# Reshaping a minibinder against an Ignavibacteria nucleotidyltransferase domain

A phenylalanine flanked by two arginines stands out on one helix of our target, the polymerase beta nucleotidyltransferase domain-containing protein from Ignavibacteria. A 70-residue minibinder meets this site mainly through its second and third helices. All structures and outcomes here are computed predictions, untested by experiment.

Target: MLSKELKSEIKKRLLAKFDLEKIILFGSQARGTANWKSDVDLLLIGDVKYDRFRMMTDALRSLGRMKYAFDVIILTSDEFEEDKYIPGTIARYAFKEGKVIYEK

Starting binder: QKLTKKELKKLVKKAIKEAEKAPLSPNAKKMLKEMKSYFKKISKDEDEEIVMQSYETLYRILIKMLRRNQ

Structure prediction before any mutation:
Amino acid sequence: MLSKELKSEIKKRLLAKFDLEKIILFGSQARGTANWKSDVDLLLIGDVKYDRFRMMTDALRSLGRMKYAFDVIILTSDEFEEDKYIPGTIARYAFKEGKVIYEK
Amino acid sequence: QKLTKKELKKLVKKAIKEAEKAPLSPNAKKMLKEMKSYFKKISKDEDEEIVMQSYETLYRILIKMLRRNQ
Repeated sequence: MLSKELKSEIKKRLLAKFDLEKIILFGSQARGTANWKSDVDLLLIGDVKYDRFRMMTDALRSLGRMKYAFDVIILTSDEFEEDKYIPGTIARYAFKEGKVIYEK
Repeated sequence: QKLTKKELKKLVKKAIKEAEKAPLSPNAKKMLKEMKSYFKKISKDEDEEIVMQSYETLYRILIKMLRRNQ
């Protein structure tokens, strides 16, 4: 279960570094709420201003020292919208079971 | 149990090869091409912590791409 404090800290750190349209939490619920070591899966939706994978690595670094294992994926809004109905895509997985924790 | 840089790089290489064989959406194929380019570039970076985090990032994405809705 994702606490209000954790959601607030995630938003604070990521929005300080990135101009995002949406942050979607997914996957963490399925791994069990009693386990603080479960991955916290985050889909970040926004513009890709430089190398996407460097942005993901930078996002992970901004979330450091939070006693959680984070997994960050960045998609553009177009990529998310195009893929959210396609079986097997990350966008659909996040769309079906994700919780929006931030929306511009 | 933590993996060495060499072990993690090997896992990323293997996952890329598996992803190339998978039936991917057009956006997923584009992302795979970007991931391969990034993998080659980051493998030359001198900052070991950045390299390790980049390999972990790539590996996690590749595994999610390979997990189908089966």

Binder M31, E34, M35, Y38, L58 and I61 surround that phenylalanine, target F53. Elsewhere, binder S25 and N27 hydrogen-bond to target D83, while binder R60 and K64 pair with target aspartates. Substitutions always refer to the binder.

## Round 1: E34->L/D45->L/E49->L

Q: Does E34->L/D45->L/E49->L cost us any predicted binding?

A: Yes, a great deal. Binder E34 and D45 normally form salt bridges with target R52 and R54, while binder E49 grazes target R61. Leucines cannot pair with arginines, a plausible cause, but the variant cannot be placed reliably and no single substitution can be blamed. We keep the starting design.

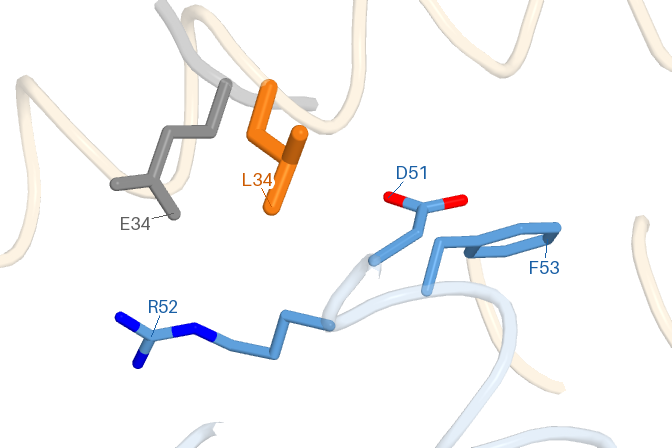
E34->L near target D51, R52 and F53, with the old side chain gray, the new one orange and target residues blue. Dashes in these pictures mark polar contacts in a single prediction; the text goes by what most predictions agree on, which may be fewer bonds.

## Round 2: R60->F

Q: The R60->F variant and the starting design have about equal predicted affinity. True or false?

A: True. On binder helix 3, the ring trades arginine's salt bridge with target D39 for packing against target F26, D41 and I73. Binder K64 also loses its bridge to target D71, so gains and losses may cancel. R60 stays.

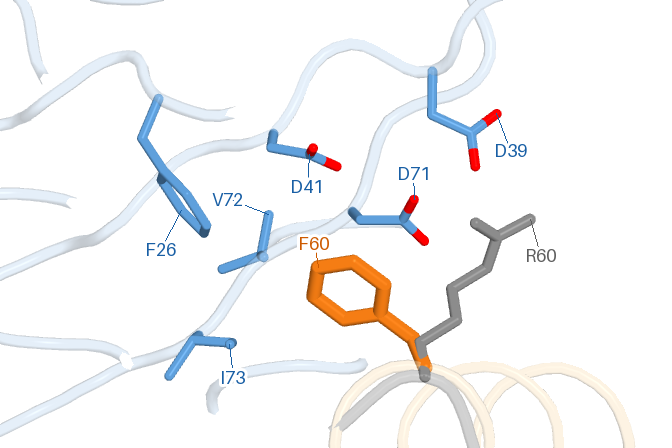
R60->F among target F26, D39, D41, D71 and I73.

## Round 3: R68->L

Q: Is R68->L predicted to enhance affinity, reduce it or be neutral?

A: To enhance it. Near the end of binder helix 3, arginine rests only against target G88, whereas leucine also reaches I90 and Y93, a patch that appears to suit a nonpolar side chain. Binder N69 gains a hydrogen bond to the target's G88 backbone. We carry L68 forward.

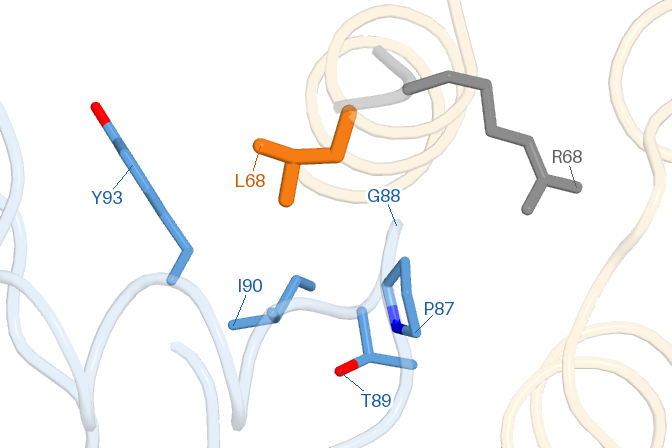
R68->L beside target G88, I90 and Y93.

## Round 4: N69->E

Q: Does N69->E cost us anything in modelled binding?

A: Yes, it weakens. Asparagine's amide can donate a hydrogen bond to the target's G88 backbone. Glutamate cannot, and only brushes that residue, which probably explains the loss. N69 stays.

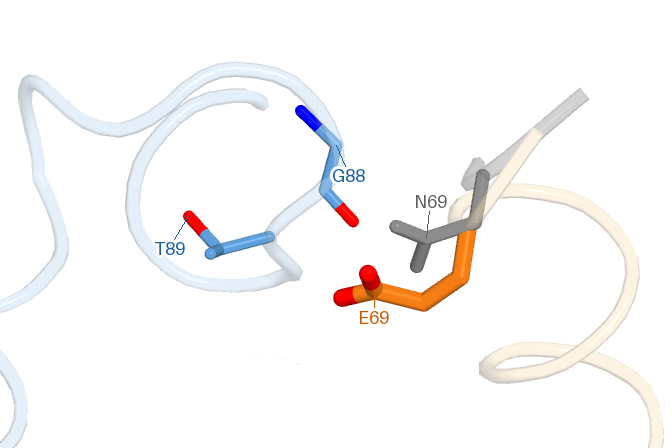
N69->E beside target G88 and T89.

## Round 5: N27->H/L68->F

Q: N27->H/L68->F matches the best design so far in predicted binding. True or false?

A: False; it is far worse. On binder helix 2, H27 keeps the hydrogen bonds to target E82 and D83, but binder S25 loses its bond to D83. Binder F68 holds target I90 and Y93 while leaving G88. Either larger side chain may fit poorly, and neither is kept.

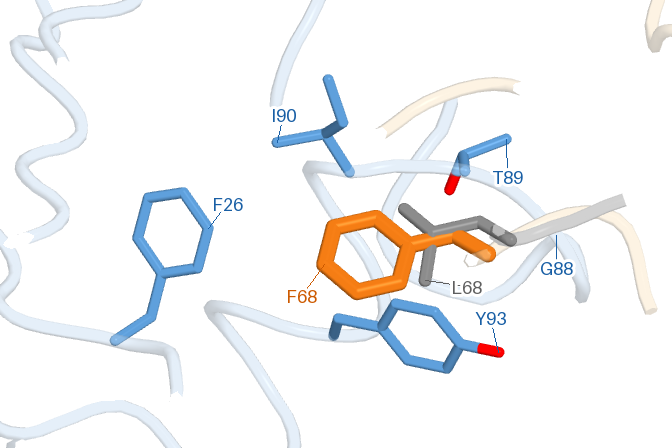
L68->F near target G88, I90 and Y93.

## Round 6: E34->Q/R60->Y

Q: Is E34->Q/R60->Y computed to be affinity-enhancing, reducing or neutral?

A: Neutral. Binder Q34 replaces the salt bridge to target R52 with a hydrogen bond, suggesting that an uncharged polar partner can serve. Binder Y60 bonds to target D41 and lies against I73, while binder K64 loses contacts with target F26, D71 and I73. We adopt neither.

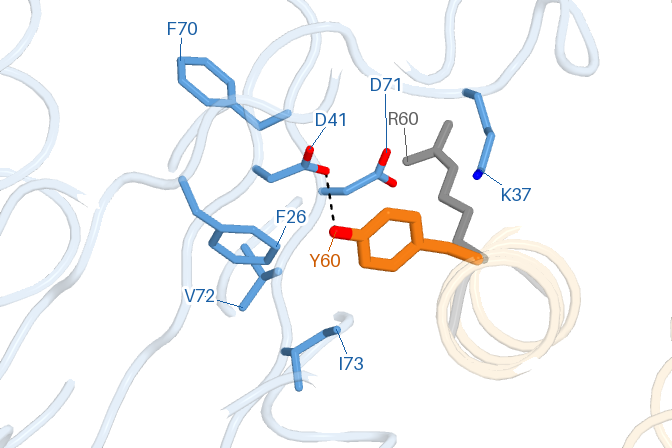
R60->Y among target D41, D71 and I73.

## Round 7: Y38->S/Q53->I/K64->L

Q: Does Y38->S/Q53->I/K64->L cost any predicted binding?

A: No, it holds. Binder S38 keeps target F53 but loses D51. Binder I53 trades a hydrogen bond with target R61 for packing against T57 and L60. Binder L64 gives up salt bridges to target D41 and D71 and reaches I90 and Y93. Nonpolar contacts may offset the polar losses. Nothing is carried forward.

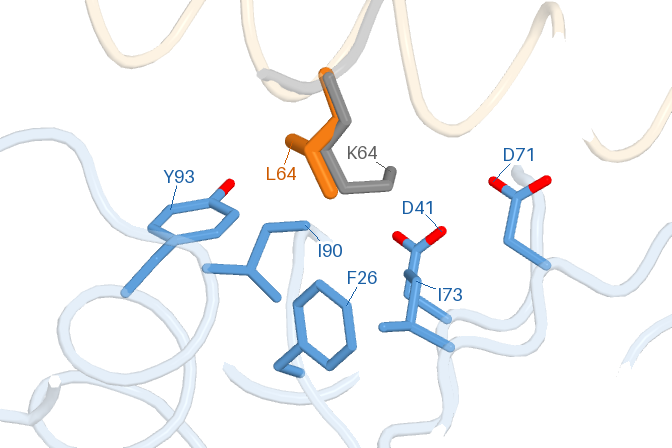
K64->L among target F26, D41, D71, I90 and Y93.

## Round 8: N27->K/E46->T/L68->Q

Q: N27->K/E46->T/L68->Q leaves predicted affinity about level. True or false?

A: False; it falls sharply. Binder K27 forms salt bridges with target E82 and D83, yet binder S25 again loses its hydrogen bond. The binder's loop loses the bridge from E46 to target R54, and binder Q68 scarcely meets the patch leucine covers. Any of these could contribute, and all three substitutions are dropped.

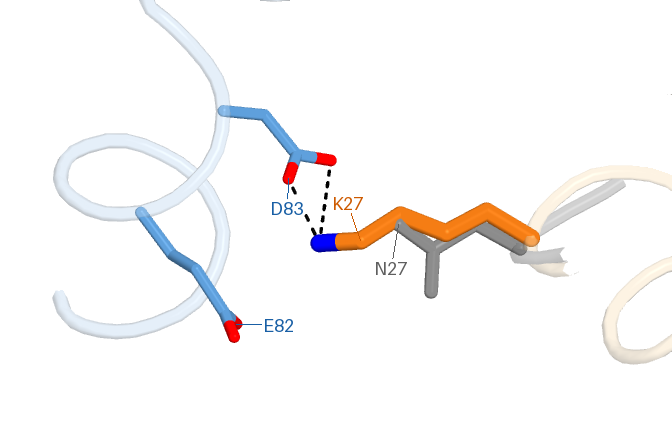
N27->K near target E82 and D83, with the old binder laid onto the new pose.

## Round 9: I50->L/T57->N

Q: Is I50->L/T57->N predicted to enhance affinity, reduce it or be neutral?

A: To enhance it. On binder helix 3, L50 settles against target R54, which isoleucine only skims. Binder N57 meets target L60, giving up threonine's contact with target M56 and hydrogen bond to target T57. Leucine's different branching may improve the fit, but neither substitution is isolated. Both go forward.

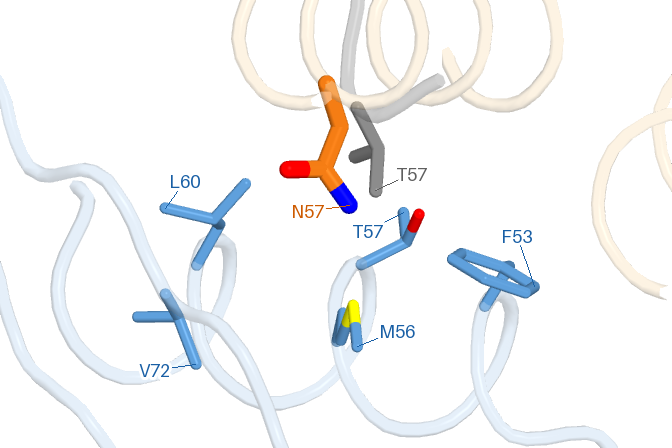
Binder T57->N near target M56, T57 and L60.

## Round 10: N27->Y

Q: Does N27->Y cost us any computed binding?

A: Yes, heavily. Tyrosine lies against target L75 and D83 but loses asparagine's hydrogen bonds to E82 and D83. Binder S25 also lets go of target D83, as in the histidine and lysine variants, suggesting that larger residues disturb this polar network. N27 stays.

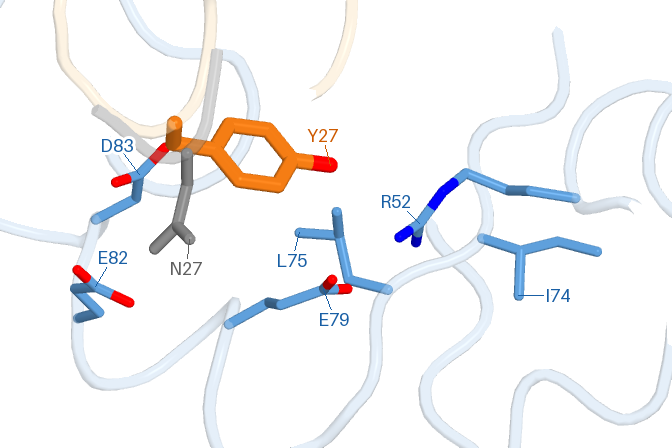
N27->Y among target L75, E79, E82 and D83.

## Round 11: M65->I

Q: M65->I matches the best design so far in predicted binding. True or false?

A: True, roughly. Either side chain on binder helix 3 only grazes target I90, so this nonpolar swap seems to alter little. M65 stays.

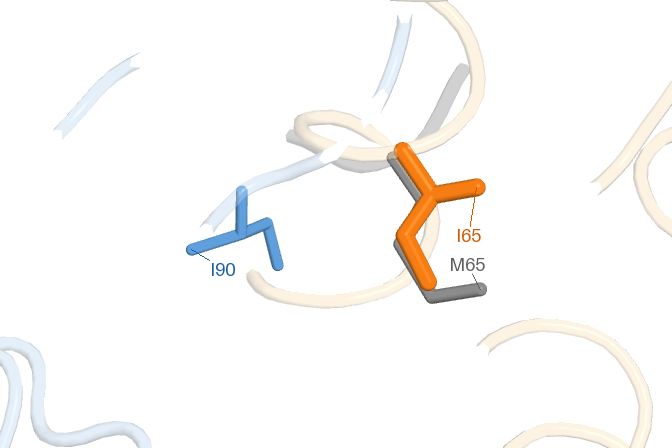
M65->I beside target I90.

## Round 12: M31->V/S54->H/K64->V

Q: Is M31->V/S54->H/K64->V modelled as affinity-enhancing, reducing or neutral?

A: Strongly reducing. Binder V31 hardly reaches target R52 and F53, where methionine packs, while binder H54 gains contact with target T57. Binder V64 loses lysine's salt bridges and meets only target Y93. The valines may be too short, though histidine could share the blame. None is kept.

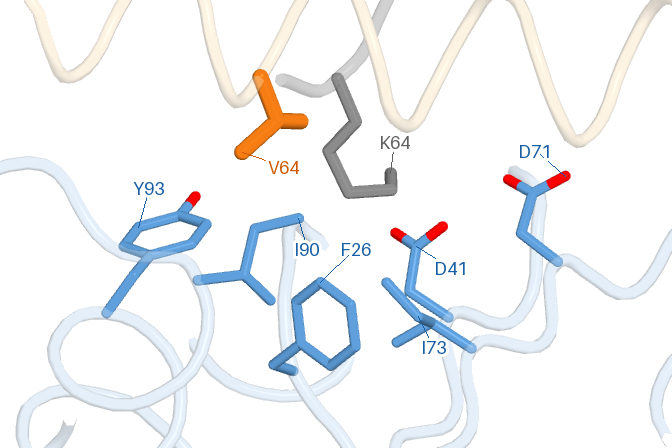
K64->V near target F26, D41, D71 and Y93.

## Round 13: S25->T

Q: Does S25->T cost any predicted binding?

A: No, it holds. In this binder loop, threonine preserves the hydrogen bond to target D83 and the contact with I86, so the shared hydroxyl is probably what matters. S25 stays.

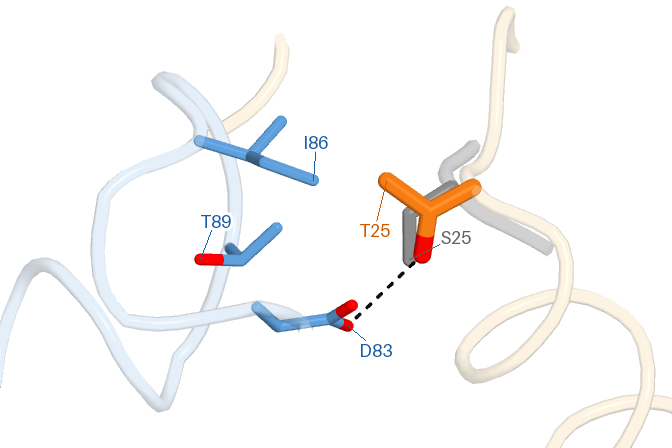
S25->T beside target D83 and I86.

## Round 14: L11->M/M31->L/K64->L

Q: L11->M/M31->L/K64->L leaves predicted affinity about level. True or false?

A: True. Binder position 11, on helix 1, has no lasting target contact either way. Binder L31 retains target R52 and F53, apparently having the reach valine lacks. Binder L64 again exchanges salt bridges for packing against target I90 and Y93. We keep the best design so far.

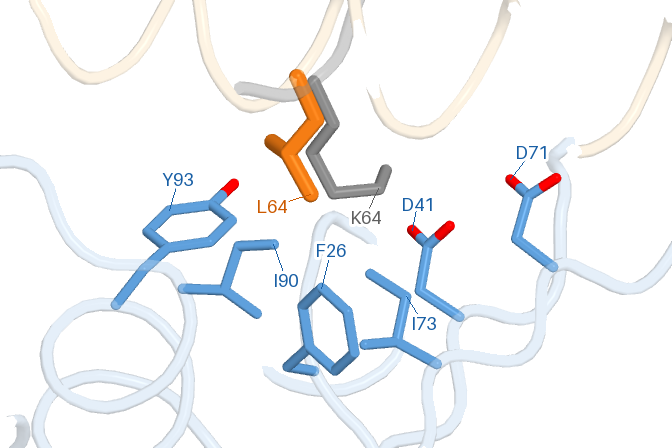
K64->L near target F26, I90 and Y93.

## Round 15: E34->V

Q: Is E34->V predicted to enhance affinity, reduce it or be neutral?

A: To reduce it greatly. Valine still touches target F53 but loses the salt bridge to R52. Together with the glutamine and leucine variants, this suggests that target R52 needs a polar partner here. E34 stays.

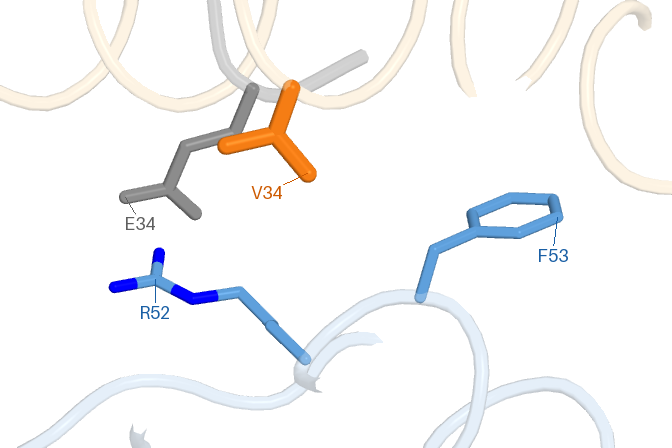
E34->V beside target R52 and F53.

## Round 16: A28->D/R60->F/K64->L

Q: Does A28->D/R60->F/K64->L cost any predicted binding?

A: No, it gains a great deal. On binder helix 2, where alanine merely brushes target D83, D28 hydrogen-bonds to the target's I90 backbone, despite D83's like charge nearby. Binder F60 covers target F26, D41, D71 and I73, and binder L64 meets target I90 and Y93, both giving up salt bridges.

F60 alone is neutral in an earlier design, as are other combinations containing L64. The two may complement each other, with the ring filling space lysine vacates, or D28 may supply the gain. All three go forward.

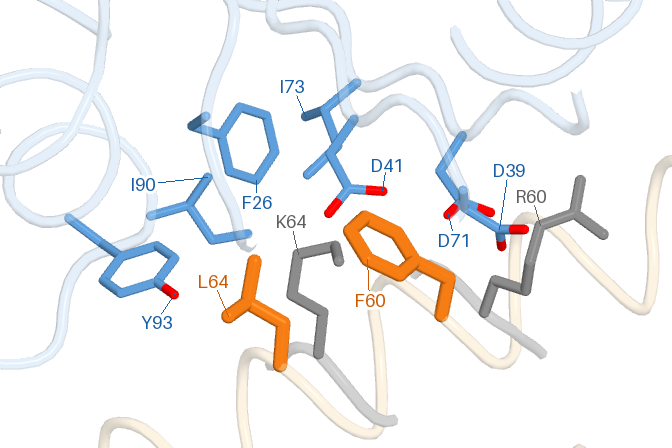
R60->F and K64->L among target F26, D41, D71, I73, I90 and Y93.

## The resulting design

The overall best carries A28->D/I50->L/T57->N/R60->F/K64->L/R68->L and is predicted to bind far better than the start, with a confidently modelled interface.

Final binder: QKLTKKELKKLVKKAIKEAEKAPLSPNDKKMLKEMKSYFKKISKDEDEELVMQSYENLYFILILMLRLNQ

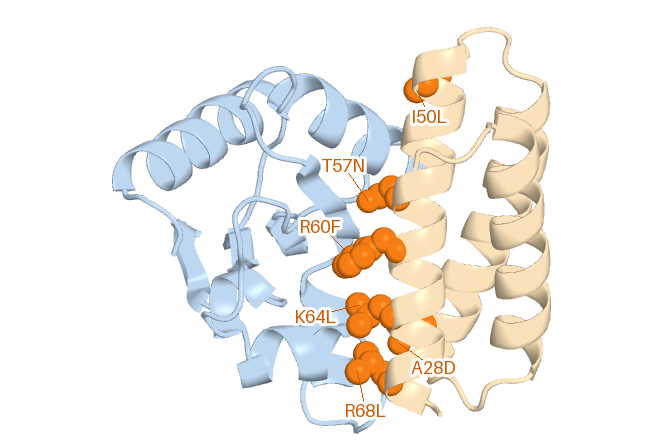
The final complex, with the target pale blue, the binder pale orange and side chains that differ from the start as orange spheres.

## What this target wants

Around target F53, the predictions favor nonpolar side chains with enough reach: methionine or leucine at binder position 31, alongside M35, Y38, L58 and I61. They also favor leucine at binder position 68 against target I90 and Y93. Binder L50 with N57, and D28 with F60 and L64, are favored as groups, with individual shares unresolved.

The preferred polar anchors are a small hydroxyl residue at binder position 25 and asparagine at 27 facing target D83, glutamate or perhaps glutamine at binder position 34 facing target R52, and binder N69 at the target's G88 backbone.

The predictions argue against enlarging binder position 27, making 34 nonpolar or making 69 acidic, and less certainly against valine at 31 or 64. Salt bridges to target D41 and D71 appear replaceable by good packing, while the polar contact with target R52 is worth preserving.